User: What is the target, and where does the binder sit on it?

Reply: It is a DUF86 domain-containing protein from Ferrimicrobium acidiphilum, possibly just one domain of it. The site is a helical surface mixing tyrosines and leucines with charged residues, and a 64-residue minibinder lays two helices against it. Every structure and binding effect here comes from computation, not experiment.

User: The target sequence is: MTQHSDLLYLTYIDEAAKGIEDTVIKQGRSSLNDALIRDATMYRLQTLAESSQRLSAAFREEHADIPWRQLAGFRNQLAHGYLDVDLDIVWSIIEHDLPVLVERVRTELTLQKEHTVTEGDGPTLKQ

The starting binder is: MSEEHEEELRELHNEAAREIAELIQALRGTEEGMKIIEEKMDQLFDEFIERAEEILEEEEEEEQ

Predicted structure:
């Protein structure tokens, strides 16, 4: 069950993922060779991983197929090895792990929008 | 969340990422520089979460 605080961290994850999509995914693996793109991507991934660790246990249990332990380990790597991180590992996370997490985040955010519109929409009442 | 609020949060996040990337370029390579970077990262992350929380509370009140 999604808690109020989960929506904050889900929202953060979605925005970080959009930033990665608009830069690294759009331009491909070689874009990480650009220092500004690389460092912005590292920030986005580190804070995305932090947000994922702050999601409730209930949310994580409902989505147990997401590799939460790998995300926690990756956050620690980023915090300690910010300047020495292996870019092939970063790309692998973006290519393989990120899409699964993002799909679940966006599905949950969409469900919240649909529930809000349905419950609060006055014109539908006349039907 | 409204589209206007989503766009606000997107701009907030993207500006934070740009600021951190520039700060890393300026300060990396020293313990003092890395500490400044880490403190700024925490500040910017907290600012996003605080604004997102304000937005969610405002929208919940408007539904009543």
């Amino acid at each position: 069950m999604t808690q109020h605080s989960d929506l904050l961290y889900l929202t953060y994850i979605d925005e970080a993922a959009k930033g990665i999509e608009d830069t690294v995914i759009k331009q491909g693996r070689s874009s990480l060779n650009d220092a500004l793109i690389r460092d912005a991507t590292m920030y986005r991934l580190q804070t995305l991983a932090e947000s994922s660790q702050r999601l409730s246990a209930a949310f994580r249990e409902e989505h147990a197929d997401i590799p939460w332990r790998q995300l926690a380990g990756f956050r620690n790597q980023l915090a300690h090895g910010y300047l020495d991180v292996d870019l092939d590992i970063v790309w692998s996370i973006i290519e393989h792990d990120l899409p699964v997490l993002v799909e679940r985040v966006r599905t949950e955010l969409t469900l919240q929008k649909e529930h809000t519109v349905t419950e609060g929409d006055g014109p539908t009442l006349k039907q | 969340m409204s589209e206007e609020h989503e766009e606000e949060l997107r701009e907030l996040h993207n500006e934070a990422a740009r600021e951190i990337a520039e700060l890393i370029q300026a300060l990396r390579g020293t313990e003092e520089g890395m500490k400044i970077i880490e403190e700024k990262m925490d500040q910017l992350f907290d600012e996003f979460i605080e604004r997102a929380e304000e937005i969610l509370e405002e929208e919940e009140e408007e539904e009543q």

Each step mutates the reference, meaning the best binder so far. Is L9E+I24E expected to enhance or reduce affinity?

Reply: It is expected to reduce it sharply. Binder L9 only grazes target T11, while I24 rests against target D39 and Y82. The variant has no reliable modelled pose. A carboxylate beside D39 could be repelled, but the mutations are not separated. The starting binder remains the reference.

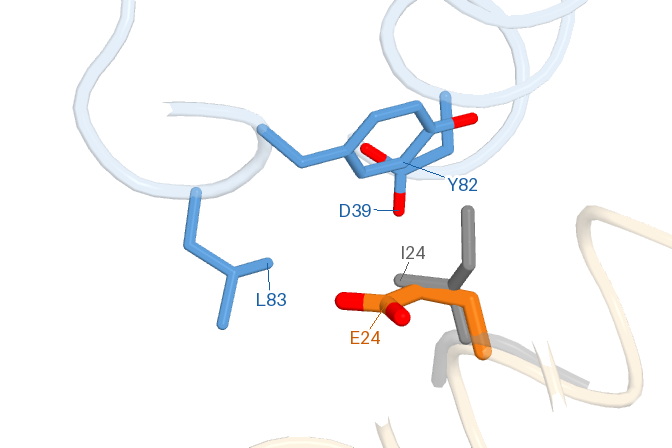
I24E overlaid on the reference pose near target D39, Y82 and L83, with the old side chain gray, the new one orange and target residues blue. Only one of the repeated predictions is pictured each time, with dashes for its possible hydrogen bonds; a bond that most other predictions lack is treated as absent in the text.

User: Up, down or flat: how does Q25R+I49W affect predicted binding?

Reply: Far down. In the reference, Q25 touches target L36 and hydrogen-bonds to D39, and I49 nestles against target L8, Y9 and Y12. The variant cannot be placed with confidence. Both replacements are larger, so crowding is plausible at either spot.

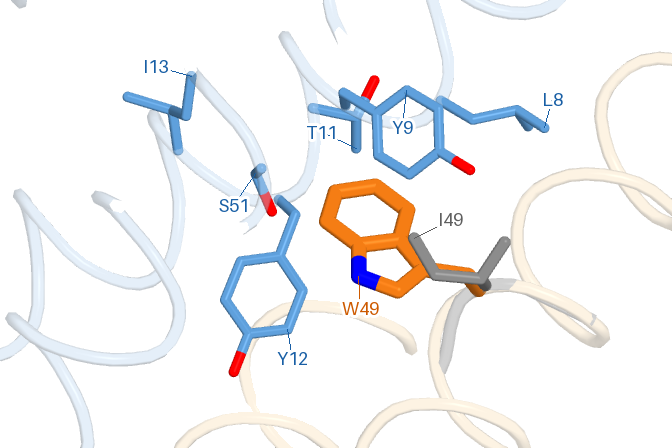
I49W overlaid on the reference pose near target L8, Y9 and Y12.

User: Does M1F+A52V weaken or strengthen the modelled grip?

Reply: It weakens the modelled grip. Binder M1, in the terminal loop, brushes target T11 and K113, and A52 brushes target L8. Now F1 leans on T11 and V52 on L8 and T11. These fuller contacts don't explain the loss.

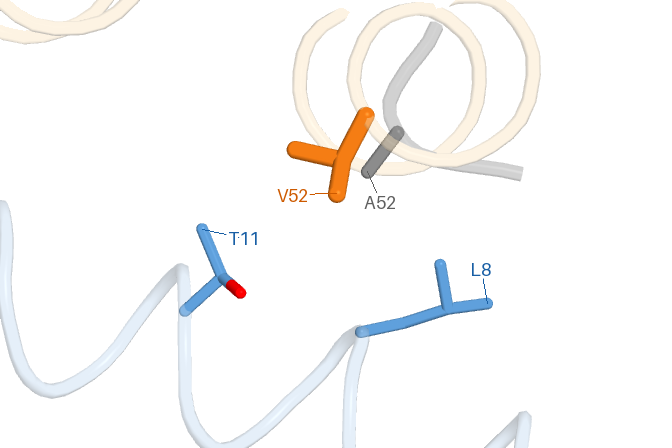
A52V beside target L8 and T11.

User: Is A16L+E60D expected to raise or lower affinity?

Reply: It is expected to lower it greatly. Binder A16, on the first helix, lies against target Y43, whereas E60 hardly reaches target H4. No dependable pose emerges. Leucine may not fit where a methyl group meets the ring, though E60D could contribute.

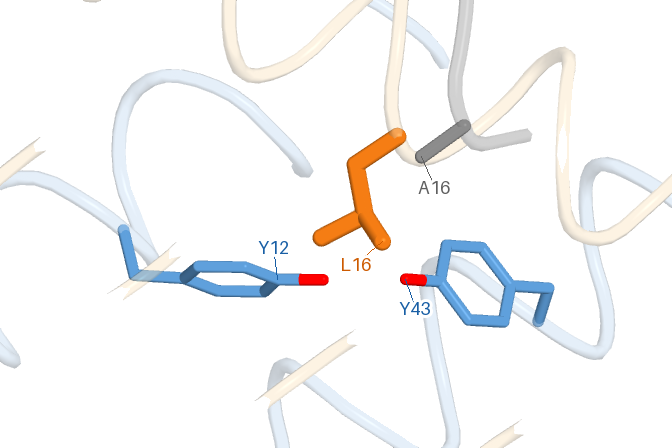
A16L overlaid on the reference pose near target Y12 and Y43.

User: Is predicted binding up, down or flat with M34F+F48N?

Reply: Down, by a lot. Binder position 34 goes from skimming target Y82 and L83 to pressing on H80 and Y82. But F48 covers target T11, Y12 and E15, and asparagine keeps only Y12. The binder also loses R10's salt bridge to target E15 and H13's hydrogen bond to target R44. Removing the ring may unsettle that neighborhood.

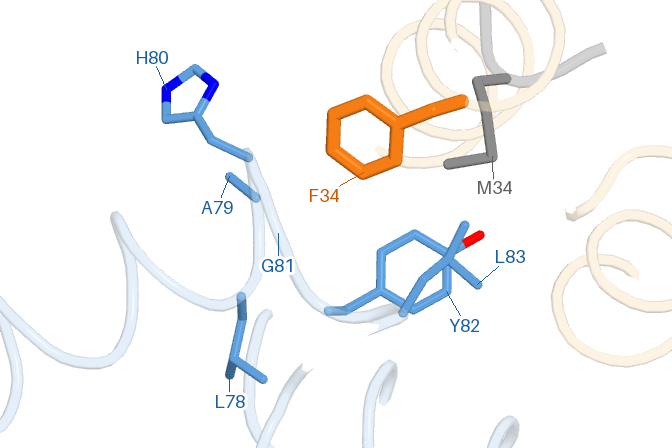
M34F near target H80, Y82 and L83.

User: Does F45W+L56Y loosen or tighten the predicted grip?

Reply: It tightens the predicted grip, and this becomes the reference. Both positions are on the binder's second helix. F45 contacts target Y9, Y12, T47 and E50; tryptophan gives up T47, reaches S51 and R54, and hydrogen-bonds to S51. L56 touches target H4 and L8; tyrosine lies against L7 and L8 and hydrogen-bonds to T11. Each pairs a ring with a polar group, which may suit these target hydroxyls.

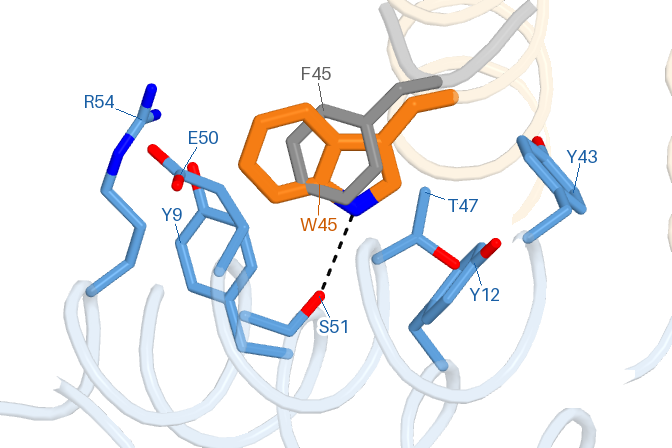
F45W among target Y9, Y12, E50, S51 and R54.

User: Is H13A+I24L expected to enhance or reduce affinity?

Reply: It is expected to do neither, so the reference stays. Binder H13 touches target Y12, E15 and A16 and hydrogen-bonds to R44, while alanine just grazes E15. L24 keeps isoleucine's contacts with target D39 and Y82. The contacts don't explain why losing so much at position 13 costs so little.

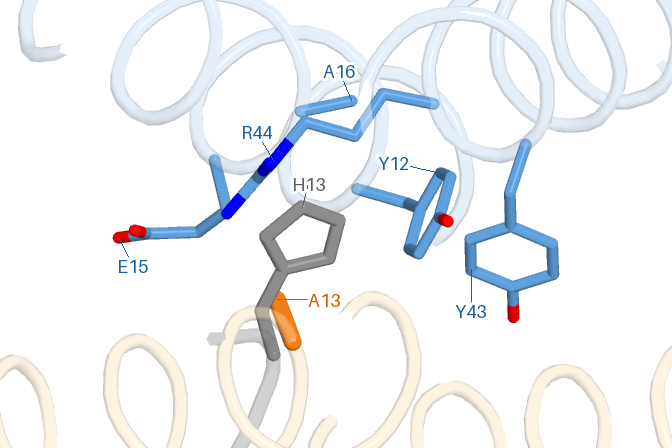
H13A near target Y12, E15, A16 and R44.

User: Up, down or flat for I24G+F48H in the predictions?

Reply: Steeply down. Glycine at binder position 24 loses target Y82 and scarcely meets D39. H48 keeps target Y12, adding a backbone hydrogen bond, but loses T11 and E15. Binder H13 lets go of target Y12, E15 and R44, although R28 gains a salt bridge to target D39. Both mutations remove hydrophobic surface, a likely cost.

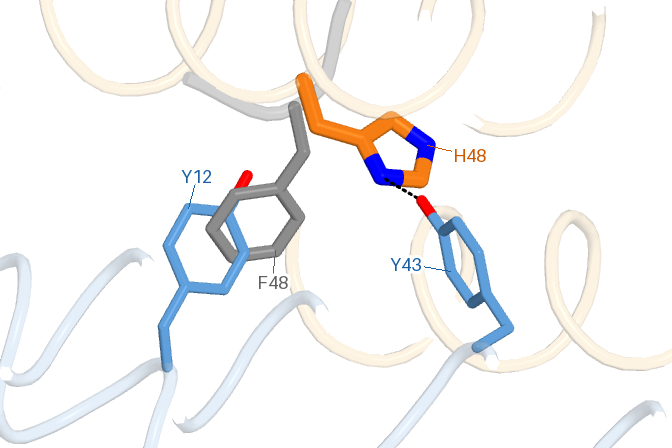
F48H near target Y12 and Y43, with the old binder laid onto the new pose.

User: Does R28K+E53D weaken or strengthen the computed grip?

Reply: Neither, the computed grip is essentially unchanged, and the reference stands. In the binder's loop, R28 just brushes target L83, and lysine sits near the likewise positive target R38. D53 keeps glutamate's contact with target L8 and adds a hydrogen bond to H4. Both swaps preserve charge, which may be why little changes.

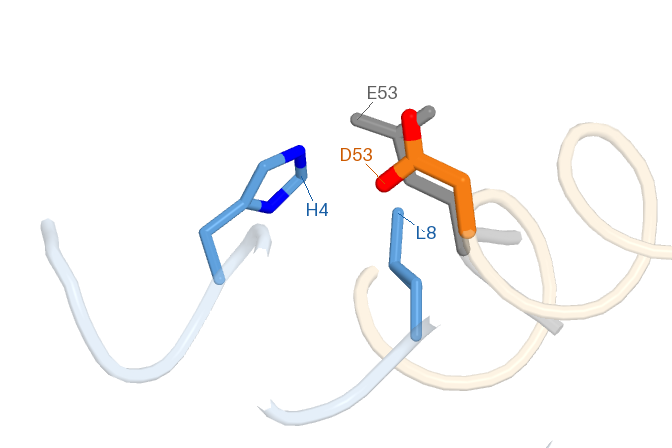
E53D beside target H4 and L8.

User: Is N14P+L44R expected to help or hurt affinity?

Reply: It is expected to hurt it badly. Binder N14 hydrogen-bonds to target R44; proline cannot, and H13's bond to that arginine goes too. Binder position 44 only skims target Y43 as either leucine or arginine. Proline probably distorts the first helix, though L44R might also disturb the fold.

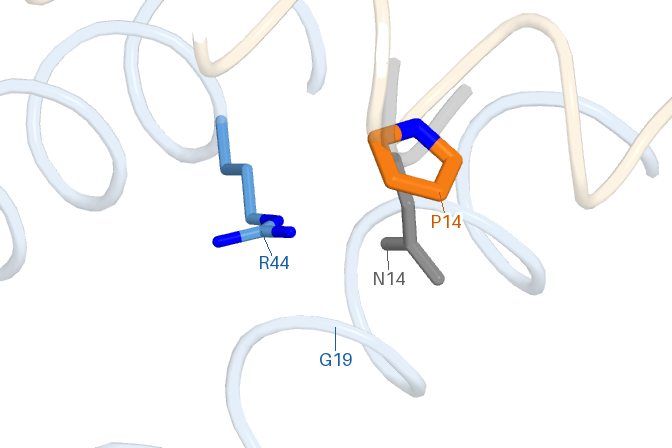
N14P near target G19 and R44.

User: Does W45H+Y56L send predicted binding up, down or leave it flat?

Reply: Flat, so the reference is kept. Binder H45 retains target Y12, E50 and the S51 hydrogen bond, trading Y9 and R54 for T47. L56 holds target L8 but loses L7 and the T11 bond. This variant is simply the starting binder with F45H, and it matches an improved design, suggesting that histidine suits the spot better than phenylalanine.

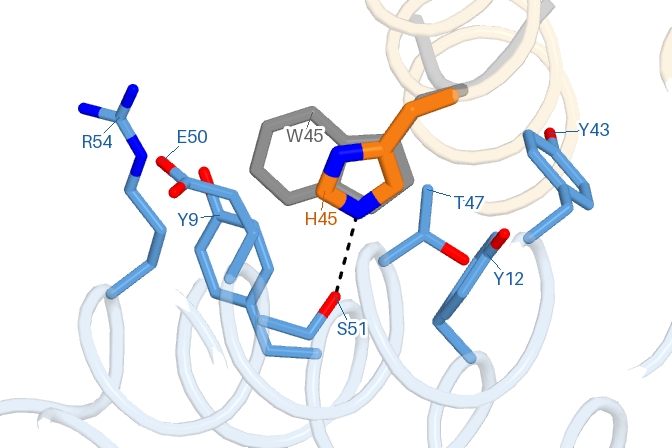
W45H among target Y12, T47, E50 and S51.

User: Does E38Q+W45H weaken or strengthen the modelled grip?

Reply: It strengthens the modelled grip, giving a new reference. Binder E38 has no lasting target contact, whereas glutamine hydrogen-bonds to target Q46 and touches A79. H45 again replaces tryptophan's contacts with target Y9 and R54 by one with T47, and keeps the S51 bond. Binder D46 now forms a salt bridge with R54, and M34 meets target Y82. The neutral amide and smaller ring may both help.

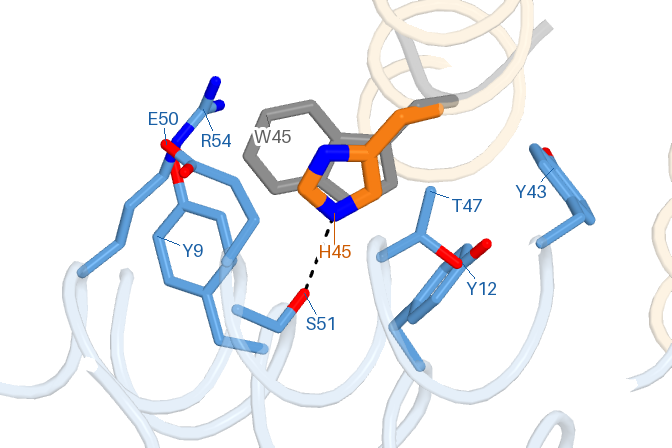
W45H near target T47, E50, S51 and R54.

User: Is H13W+I49Y expected to enhance or reduce affinity?

Reply: It is expected to reduce it severely. Binder H13 sits among target Y12, E15, A16 and R44, and I49 against target L8, Y9 and Y12. The variant finds no convincing pose. Larger rings on either side of Y12 may not fit, and the earlier variant with an aromatic at 49 fares similarly.

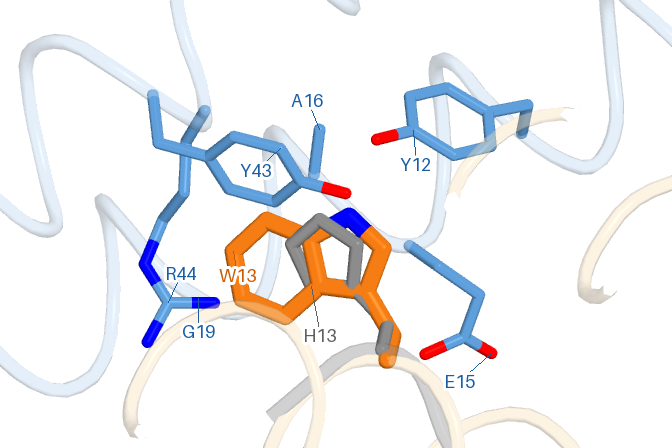
H13W overlaid on the reference pose near target Y12, E15, A16 and R44.

User: Up, down or flat: what is predicted for R28Q+F48T?

Reply: Far down. Binder R28 touches target L83 and lies near R38, while F48 spans target T11, Y12 and E15. The variant's placement is too uncertain to read contacts from. Threonine probably cannot cover what the phenyl ring does, though R28Q is not tested alone.

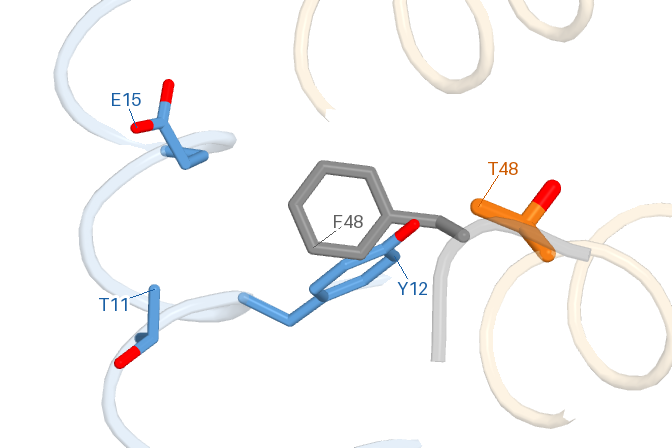
F48T near target T11, Y12 and E15.

User: Does I24V+M41A loosen or tighten the predicted grip?

Reply: Neither, the predicted grip is about the same, and the reference holds. Binder V24 still meets target D39 and Y82, and A41 still meets target Y43, as methionine does. Binder M34 slips off Y82. Smaller nonpolar side chains seem sufficient at both mutated positions.

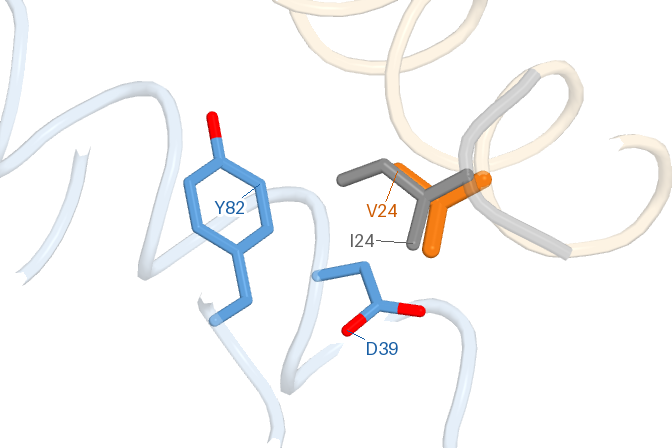
I24V beside target D39 and Y82.

User: Is H45F+Y56I expected to raise or lower affinity?

Reply: It is expected to lower it substantially. Binder F45 reaches target Y9 and R54 but cannot hydrogen-bond to S51. I56 touches target H4 and L7, giving up L8 and the T11 bond. Binder D46 also loses its salt bridge to R54. Since an earlier variant tolerates losing the T11 bond, position 45 is the likelier cause, though isoleucine may matter too.

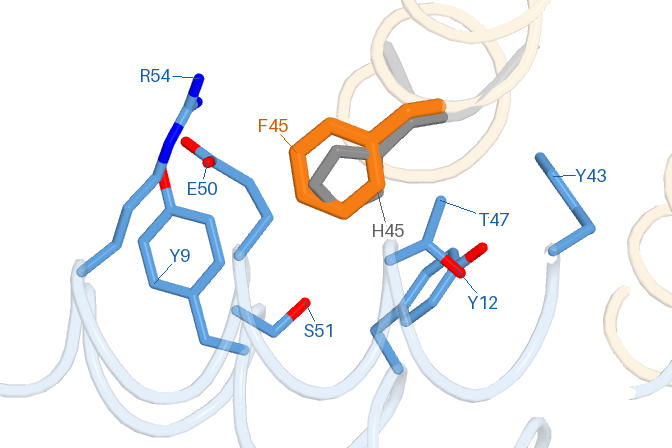
H45F among target Y9, Y12, T47, E50, S51 and R54.

User: Is computed binding up, down or flat with M41L+F48L?

Reply: Down heavily. Binder M41 lies against target Y43, and F48 against target T11, Y12 and E15. No trustworthy pose results. Position 41 tolerates alanine, which points toward 48, where hydrophobicity alone may not replace a flat ring. Branched leucine could also fit poorly at 41.

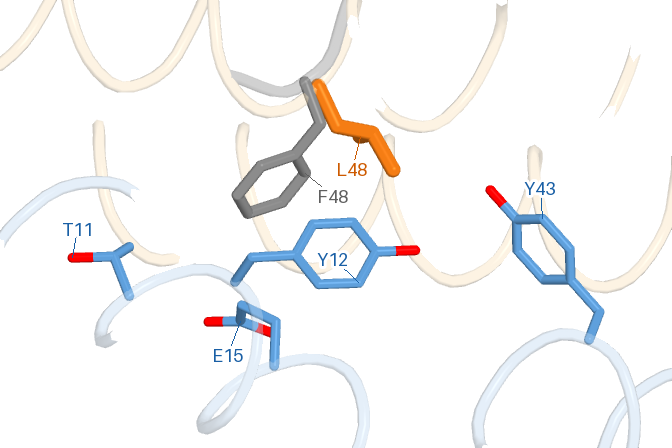
F48L overlaid on the reference pose near target T11, Y12 and E15.

User: Does A17G+E53D weaken or strengthen the modelled grip?

Reply: It greatly weakens the modelled grip. Binder A17 tucks against target Y43 and R44, while glycine only brushes A40 and Y43. D53 keeps the contact with target L8. Binder H13 loses its bond to target R44, Q38 leaves target A79, and H45 leaves target T47. E53D appears harmless alongside R28K, so I suspect glycine, which removes a methyl group and tends to loosen helices.

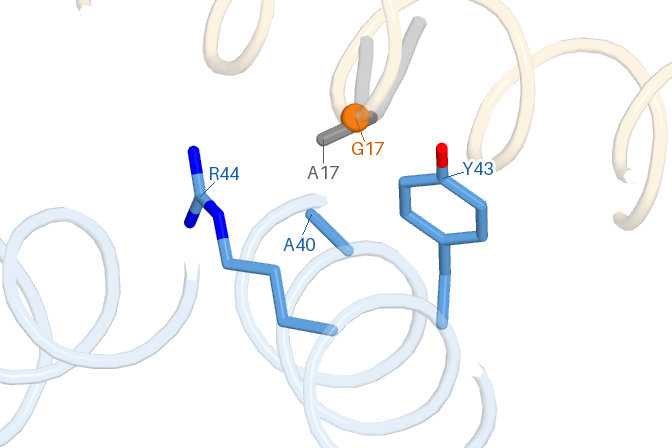
A17G near target A40, Y43 and R44.

User: Which design comes out best overall?

Reply: The one carrying E38Q+F45H+L56Y relative to the start. It is predicted to bind far better than the starting binder, with a confidently modelled interface.

Its sequence is: MSEEHEEELRELHNEAAREIAELIQALRGTEEGMKIIQEKMDQLHDEFIERAEEIYEEEEEEEQ

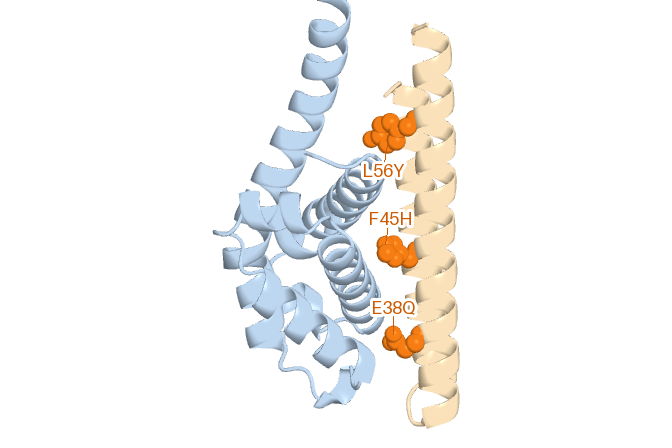
The whole final complex, with the target pale blue, the binder pale orange and side chains that differ from the start as orange spheres.

User: What does this target want from a binder?

Reply: The predictions favor nonpolar cover around target Y12 and Y43, bordered by hydrogen bonds, though paired mutations make most single-position lessons inferences. Near Y12, they favor binder F48 and I49: every variant replacing either does much worse. Against Y43, they favor alanines at binder positions 16 and 17, and position 41 can be methionine or alanine. Binder position 24 accepts isoleucine, leucine or valine beside target D39 and Y82.

At binder position 45, they favor a ring that can hydrogen-bond to target S51, histidine or tryptophan. The best design adds Q38 bonding to target Q46 and Y56 bonding to target T11, although leucine can serve at 56. Binder N14 bonds to target R44, while H13's bond there seems dispensable.

The predictions argue against extra bulk at binder positions 13, 16 and 49, glutamate or glycine at 24, and proline at 14 or glycine at 17 within the first helix.